Scientist: The target is a LytTR family transcriptional regulator from Chitinophaga.

Its sequence is: MEQPIFIRTDGVLRKINFEEIAILEAARNYTKFLAKGYSLIARASLDATLKQMPEGRFLRISRMHAVSLSHVDVIGREEVIIAGESIPVSRKYYPEMLKQLRVIEAMTGSDKKDKEEMPEEE

The starting minibinder is: SRELSEELIREFKGLFEAAKATKSNKIREALLERAKITLDKYAGQISEDVIDILMKYIQGILSLIPFGQ

Colleague: Every structure and outcome here is computed rather than measured.

Scientist: Do leucine in place of the binder's Glu33, phenylalanine in place of Asp40 and methionine in place of Gln59 reduce predicted binding?

Colleague: Yes, sharply. The original residues form salt bridges with target Arg28 and Arg43, and hydrogen bonds to target Tyr30 and the backbone of Ser39 and Ile41. Nonpolar replacements cannot supply these, but the design has no reliable placement, and no single swap can be blamed.

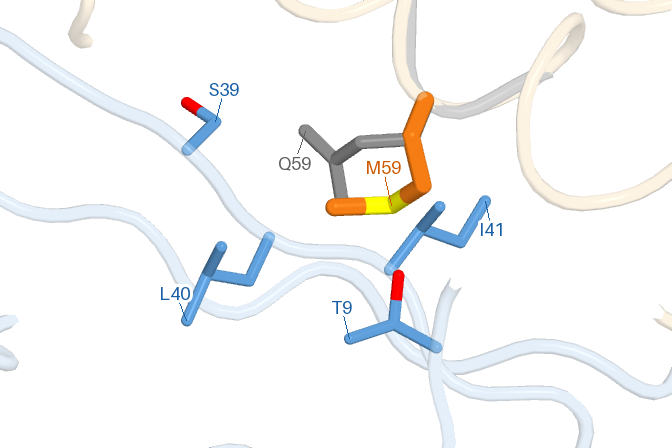
Methionine (new, orange) in place of Gln59 (old, gray), overlaid on the earlier pose, with target Ser39, Leu40 and Ile41 in blue. In every panel, a dashed line is a polar contact in that particular model; the text goes by what most predictions agree on, which may be fewer bonds.

Scientist: Would valine in place of Asp40, alone, likely compromise the binder's hold?

Colleague: Yes, the predicted loss is large. Valine can reproduce neither aspartate's hydrogen bond to target Tyr30 nor its salt bridge with target Arg43, and its branched shape suits helices poorly. Either could matter, though no dependable pose emerges.

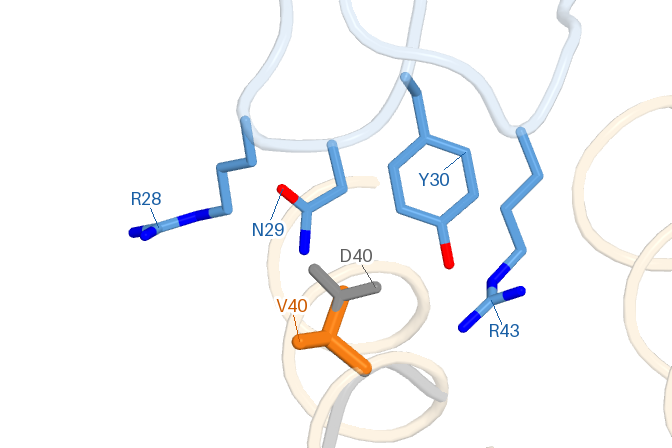
Valine in place of Asp40, overlaid on the earlier pose beside target Tyr30 and Arg43.

Scientist: True or false: serine in place of Met55 is expected to outperform the incumbent, our best design so far.

Colleague: False, it is predicted to do far worse. Methionine lies against target Tyr30, Ile41 and Arg43. Serine is probably too short and polar to fill that space, and the binder's placement becomes uncertain.

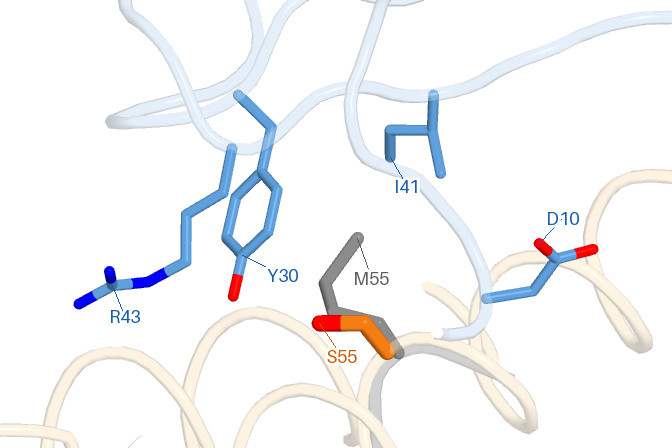
Serine in place of Met55, with target Tyr30, Ile41 and Arg43.

Scientist: Does isoleucine in place of Lys36 reduce modelled binding?

Colleague: No, predicted binding rises greatly, making this the incumbent. Lysine touches target Ala27 and Tyr30, while isoleucine rests against Arg28 and Tyr30. A nonpolar side chain may suit that aromatic ring better. Elsewhere, binder Glu29 gains a salt bridge with target Lys32, and binder Asp40 loses its bridge with target Arg43.

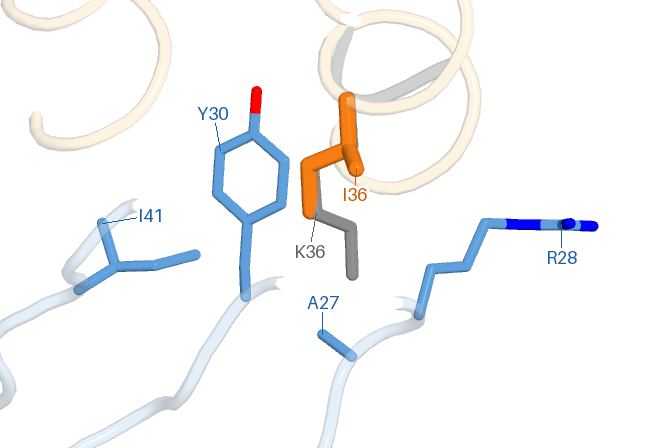
Isoleucine in place of Lys36, with target Ala27, Arg28 and Tyr30.

Scientist: Would phenylalanine in place of Leu32 likely compromise the hold?

Colleague: Unlikely; the hold is predicted to tighten, and the swap is kept. Leucine only grazes target Lys32, whereas the larger ring settles against both Lys32 and Ala27. Other contacts shift too, including a new salt bridge from binder Glu48 to target Arg43, so the ring's packing may be only part of the reason.

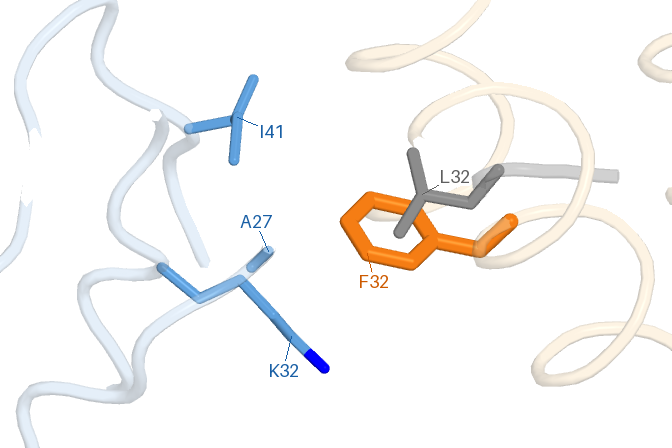
Phenylalanine in place of Leu32, with target Ala27 and Lys32.

Scientist: True or false: leucine in place of Phe67 would beat the incumbent in predicted binding.

Colleague: False, it is expected to underperform. From the binder's terminal loop, phenylalanine covers a largely nonpolar target patch including Ala22, Ile23, Leu34 and Ala35. Leucine merely brushes target Ala35 and Gly37 through Ser39, suggesting that covering the patch matters.

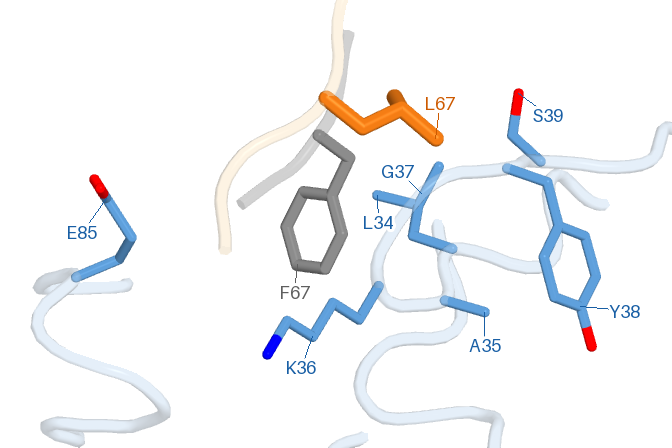
Leucine in place of Phe67, with target Leu34, Ala35 and Tyr38.

Scientist: Does leucine in place of Ile36 reduce predicted binding?

Colleague: No, modelled binding holds, and isoleucine stays. Leucine keeps the contacts with target Ala27 and Tyr30 but leaves Arg28, which regains a salt bridge with binder Glu33. Either nonpolar shape seems acceptable beside the tyrosine.

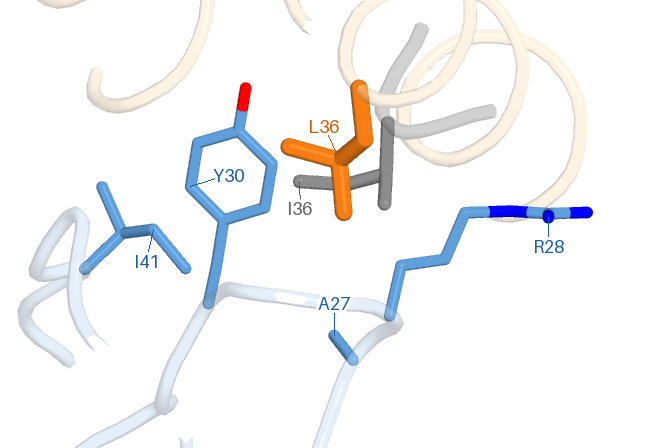
Leucine in place of Ile36, with target Ala27, Arg28 and Tyr30.

Scientist: Would tryptophan in place of Ile37, glutamate in place of Met55 and phenylalanine in place of Gln59 likely loosen the hold?

Colleague: Yes, it is predicted to weaken. Tryptophan meets target Arg28, as isoleucine does. Glutamate gains hydrogen bonds and a salt bridge with target Arg43, but gives up packing against target Ile41. Phenylalanine keeps glutamine's packing while losing its hydrogen bonds to the target backbone. Those losses may outweigh the gains, though the swaps cannot be judged separately.

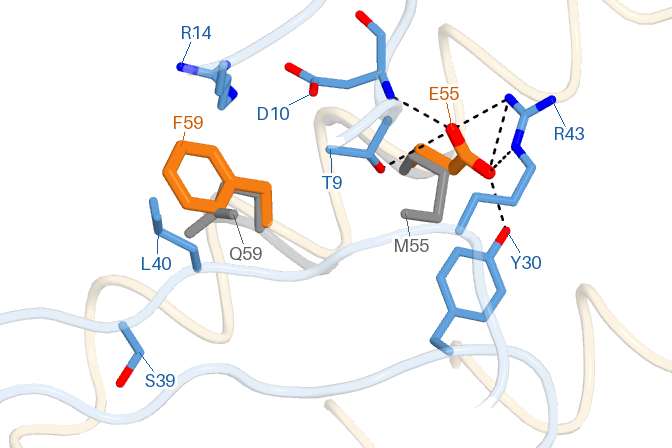
Glutamate in place of Met55 and phenylalanine in place of Gln59, with target Asp10, Tyr30, Leu40 and Arg43.

Scientist: True or false: isoleucine in place of Phe32 is expected to outperform the incumbent.

Colleague: False, the prediction is roughly a tie, so phenylalanine stays. Isoleucine loses the packing against target Ala27 and Lys32. Binder Glu33 regains its bridge with target Arg28, and binder Asp40 its hydrogen bond to target Tyr30, which may compensate.

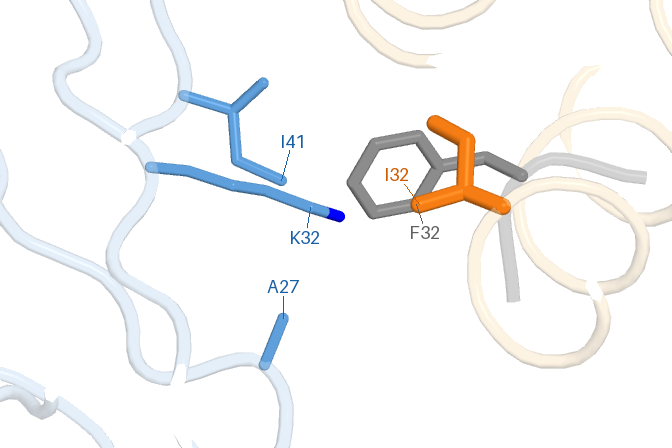
Isoleucine in place of Phe32, with target Ala27 and Lys32.

Scientist: Do glutamate in place of Asp40, proline in place of Lys56 and valine in place of Phe67 reduce computed binding?

Colleague: Yes, by a lot. Glutamate keeps the hydrogen bond to target Asn29 and adds a bridge with Arg28. Proline still touches target Asp10, but tends to disrupt helices. Valine leaves the nonpolar patch for target Gly37 and Tyr38. The latter two swaps are plausible causes, though neither is isolated.

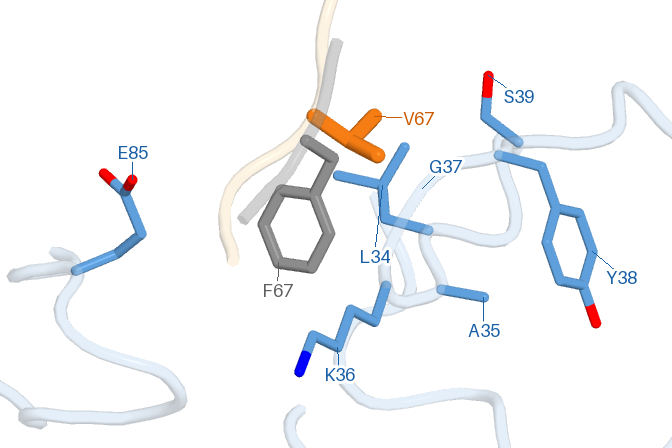
Valine in place of Phe67, with target Leu34, Gly37 and Tyr38.

Scientist: Would glutamate in place of Ala43 likely compromise the hold?

Colleague: Unlikely; the modelled hold tightens, and this becomes the incumbent. Alanine scarcely reaches target Tyr30. Glutamate hydrogen-bonds to it and pairs with target Arg43, which loses its bridge with binder Asp52. A long acidic side chain seems well suited to serving both the hydroxyl and the positive charge.

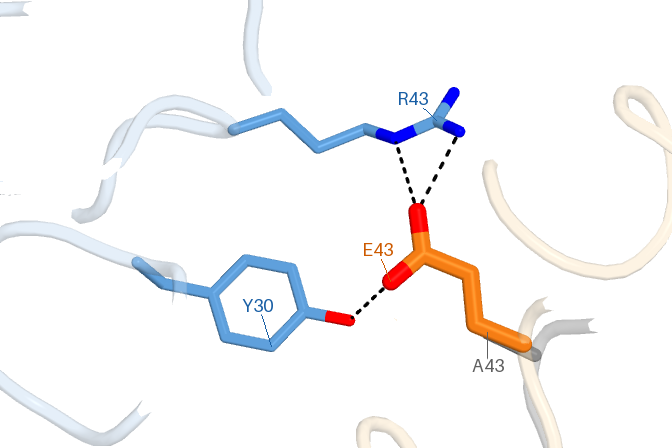
Glutamate in place of Ala43, with target Tyr30 and Arg43.

Scientist: True or false: proline in place of Glu43 would improve on the incumbent's predicted binding.

Colleague: False, it is expected to fall far behind. The links to target Tyr30 and Arg43 both vanish. Proline may also distort the helix, which would fit binder Ile36 losing touch with target Ala27.

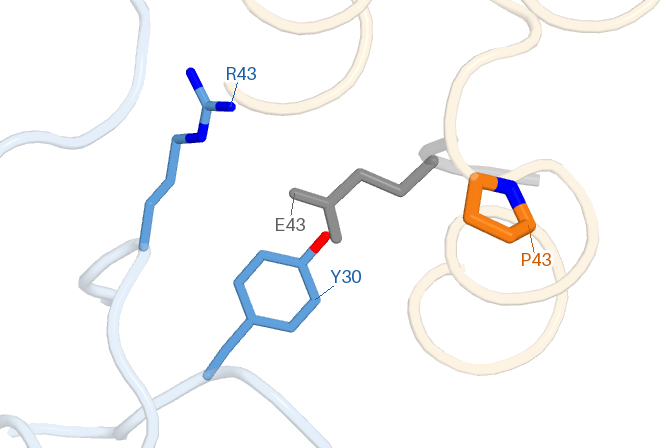
Proline in place of Glu43, with target Tyr30 and Arg43.

Scientist: Does histidine in place of Lys56 reduce modelled binding?

Colleague: No, it is predicted to hold, and lysine stays. Both lie against target Asp10. Histidine adds a hydrogen bond to it without evident benefit, perhaps because water competes for such groups.

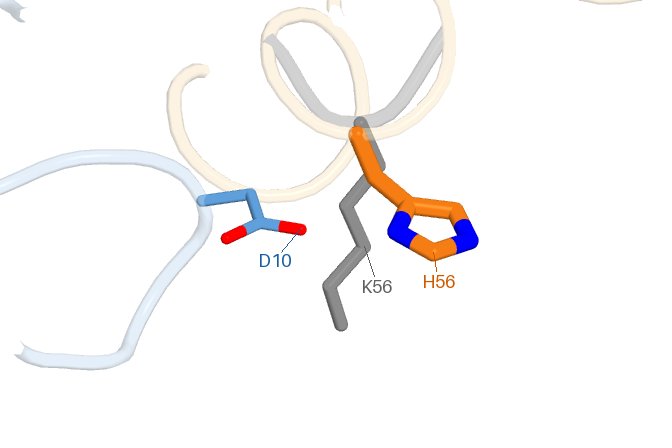
Histidine in place of Lys56, with target Asp10.

Scientist: Would aspartate in place of Glu43, methionine in place of Gln59 and threonine in place of Leu62 likely compromise the hold?

Colleague: Yes, a weaker hold is predicted. The shorter aspartate keeps the hydrogen bond to target Tyr30 but loses the bridge with Arg43. Methionine still meets target Leu40 and Ile41, without glutamine's bonds to the backbone. Threonine only skims target Lys32, Ser39 and Ile41, where leucine sits closely. Any of these could contribute.

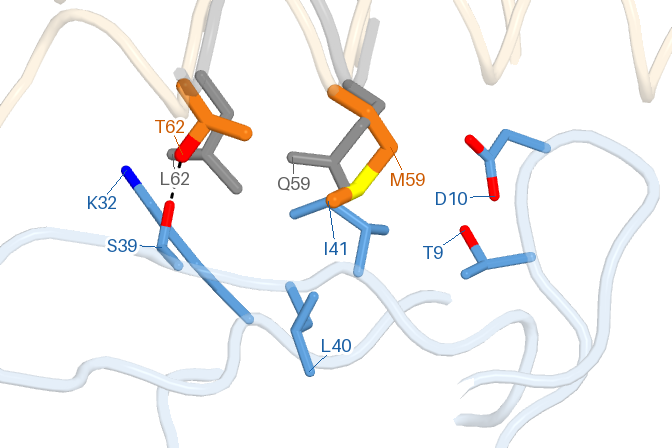
Methionine in place of Gln59 and threonine in place of Leu62, with target Lys32, Ser39, Leu40 and Ile41.

Scientist: True or false: lysine in place of Glu29, alanine in place of Phe67 and leucine in place of Gly68 are expected to outperform the incumbent.

Colleague: True, predicted binding improves, and all three carry forward. Binder position 29 has no persistent contact before or after. Alanine rests against target Gly37 and Tyr38. Where glycine hardly touches the target, leucine covers its Ile23, Leu34, Ala35 and Glu85 and forms a backbone-to-backbone hydrogen bond with its Gly37. Leucine appears to inherit phenylalanine's role, although the gain belongs to the swaps together.

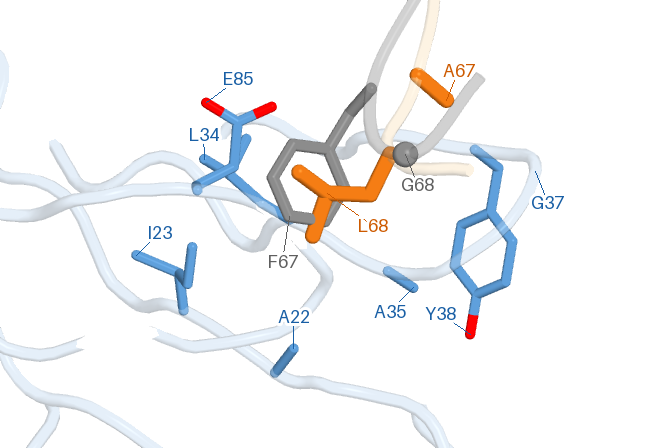
Alanine in place of Phe67 and leucine in place of Gly68, with target Ile23, Leu34, Ala35 and Gly37.

Scientist: Does glutamate in place of Leu68 reduce predicted binding?

Colleague: Yes, severely, and no trustworthy pose remains. Leucine covers target Ile23 and Leu34, where burying a charge is probably costly. Target Glu85 may also repel another acid.

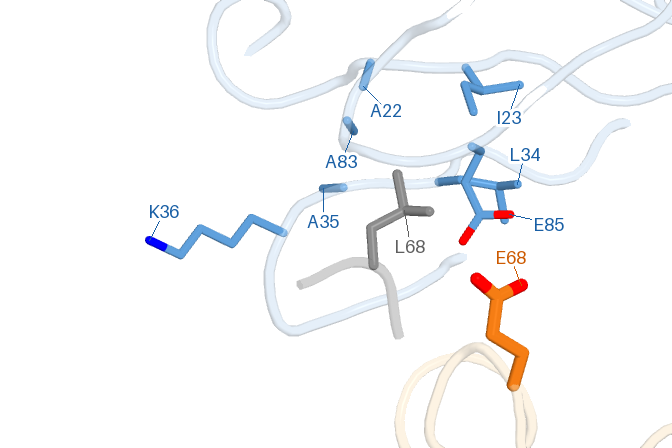
Glutamate in place of Leu68, overlaid on the earlier pose beside target Ile23, Leu34 and Glu85.

Scientist: True or false: valine in place of Phe32 would surpass the incumbent in modelled binding.

Colleague: False, it is predicted to underperform. Valine loses the contact with target Lys32, while binder Glu43 and Gln59 lose packing against target Tyr30 and Ile41, respectively. Isoleucine also lacks steady contact yet ties in an earlier design, so losing the ring's contact cannot fully explain this.

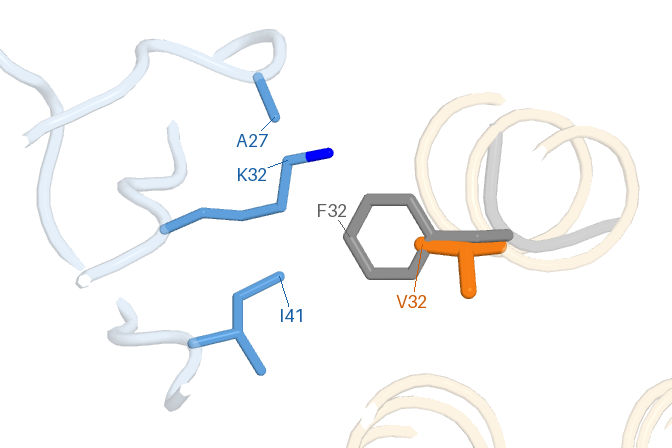
Valine in place of Phe32, with target Ala27, Lys32 and Ile41.

Scientist: Which design is best overall?

Colleague: The one carrying Lys29, Phe32, Ile36, Glu43, Ala67 and Leu68, which is predicted to bind far better than the start.

Its sequence is: SRELSEELIREFKGLFEAAKATKSNKIRKALFERAIITLDKYEGQISEDVIDILMKYIQGILSLIPALQ

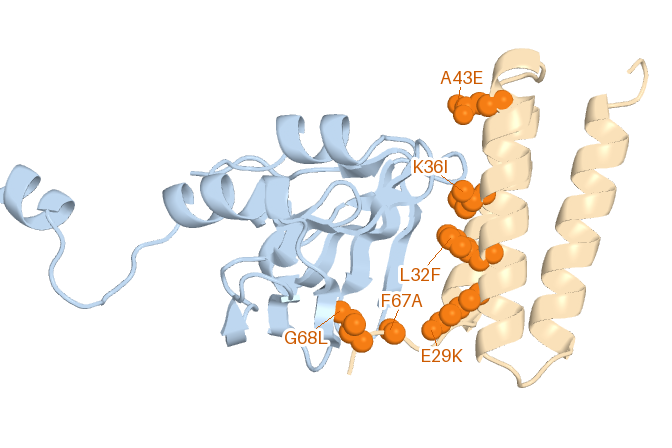
The final complex, with the target pale blue, the binder pale orange and side chains that differ from the start as orange spheres.

Scientist: What does this target want from a binder?

Colleague: On the binder's second helix, the predictions favor isoleucine or leucine at 36 against target Tyr30, and glutamate at 43 reaching target Tyr30 and Arg43. They prefer phenylalanine or isoleucine at 32, and aspartate over valine at 40.

On the third helix, they favor Met55 against target Tyr30 and Ile41. Binder Gln59, bonding to the target's backbone, and Leu62 beside it also look worth keeping, though they change only alongside other swaps. The terminal loop does best with a large nonpolar side chain over target Ile23 and Leu34, either Phe67 or Leu68 next to Ala67.

The predictions argue against an acid at 68, serine at 55, valine at 32, leaving the nonpolar patch uncovered, and proline within the contacting helices.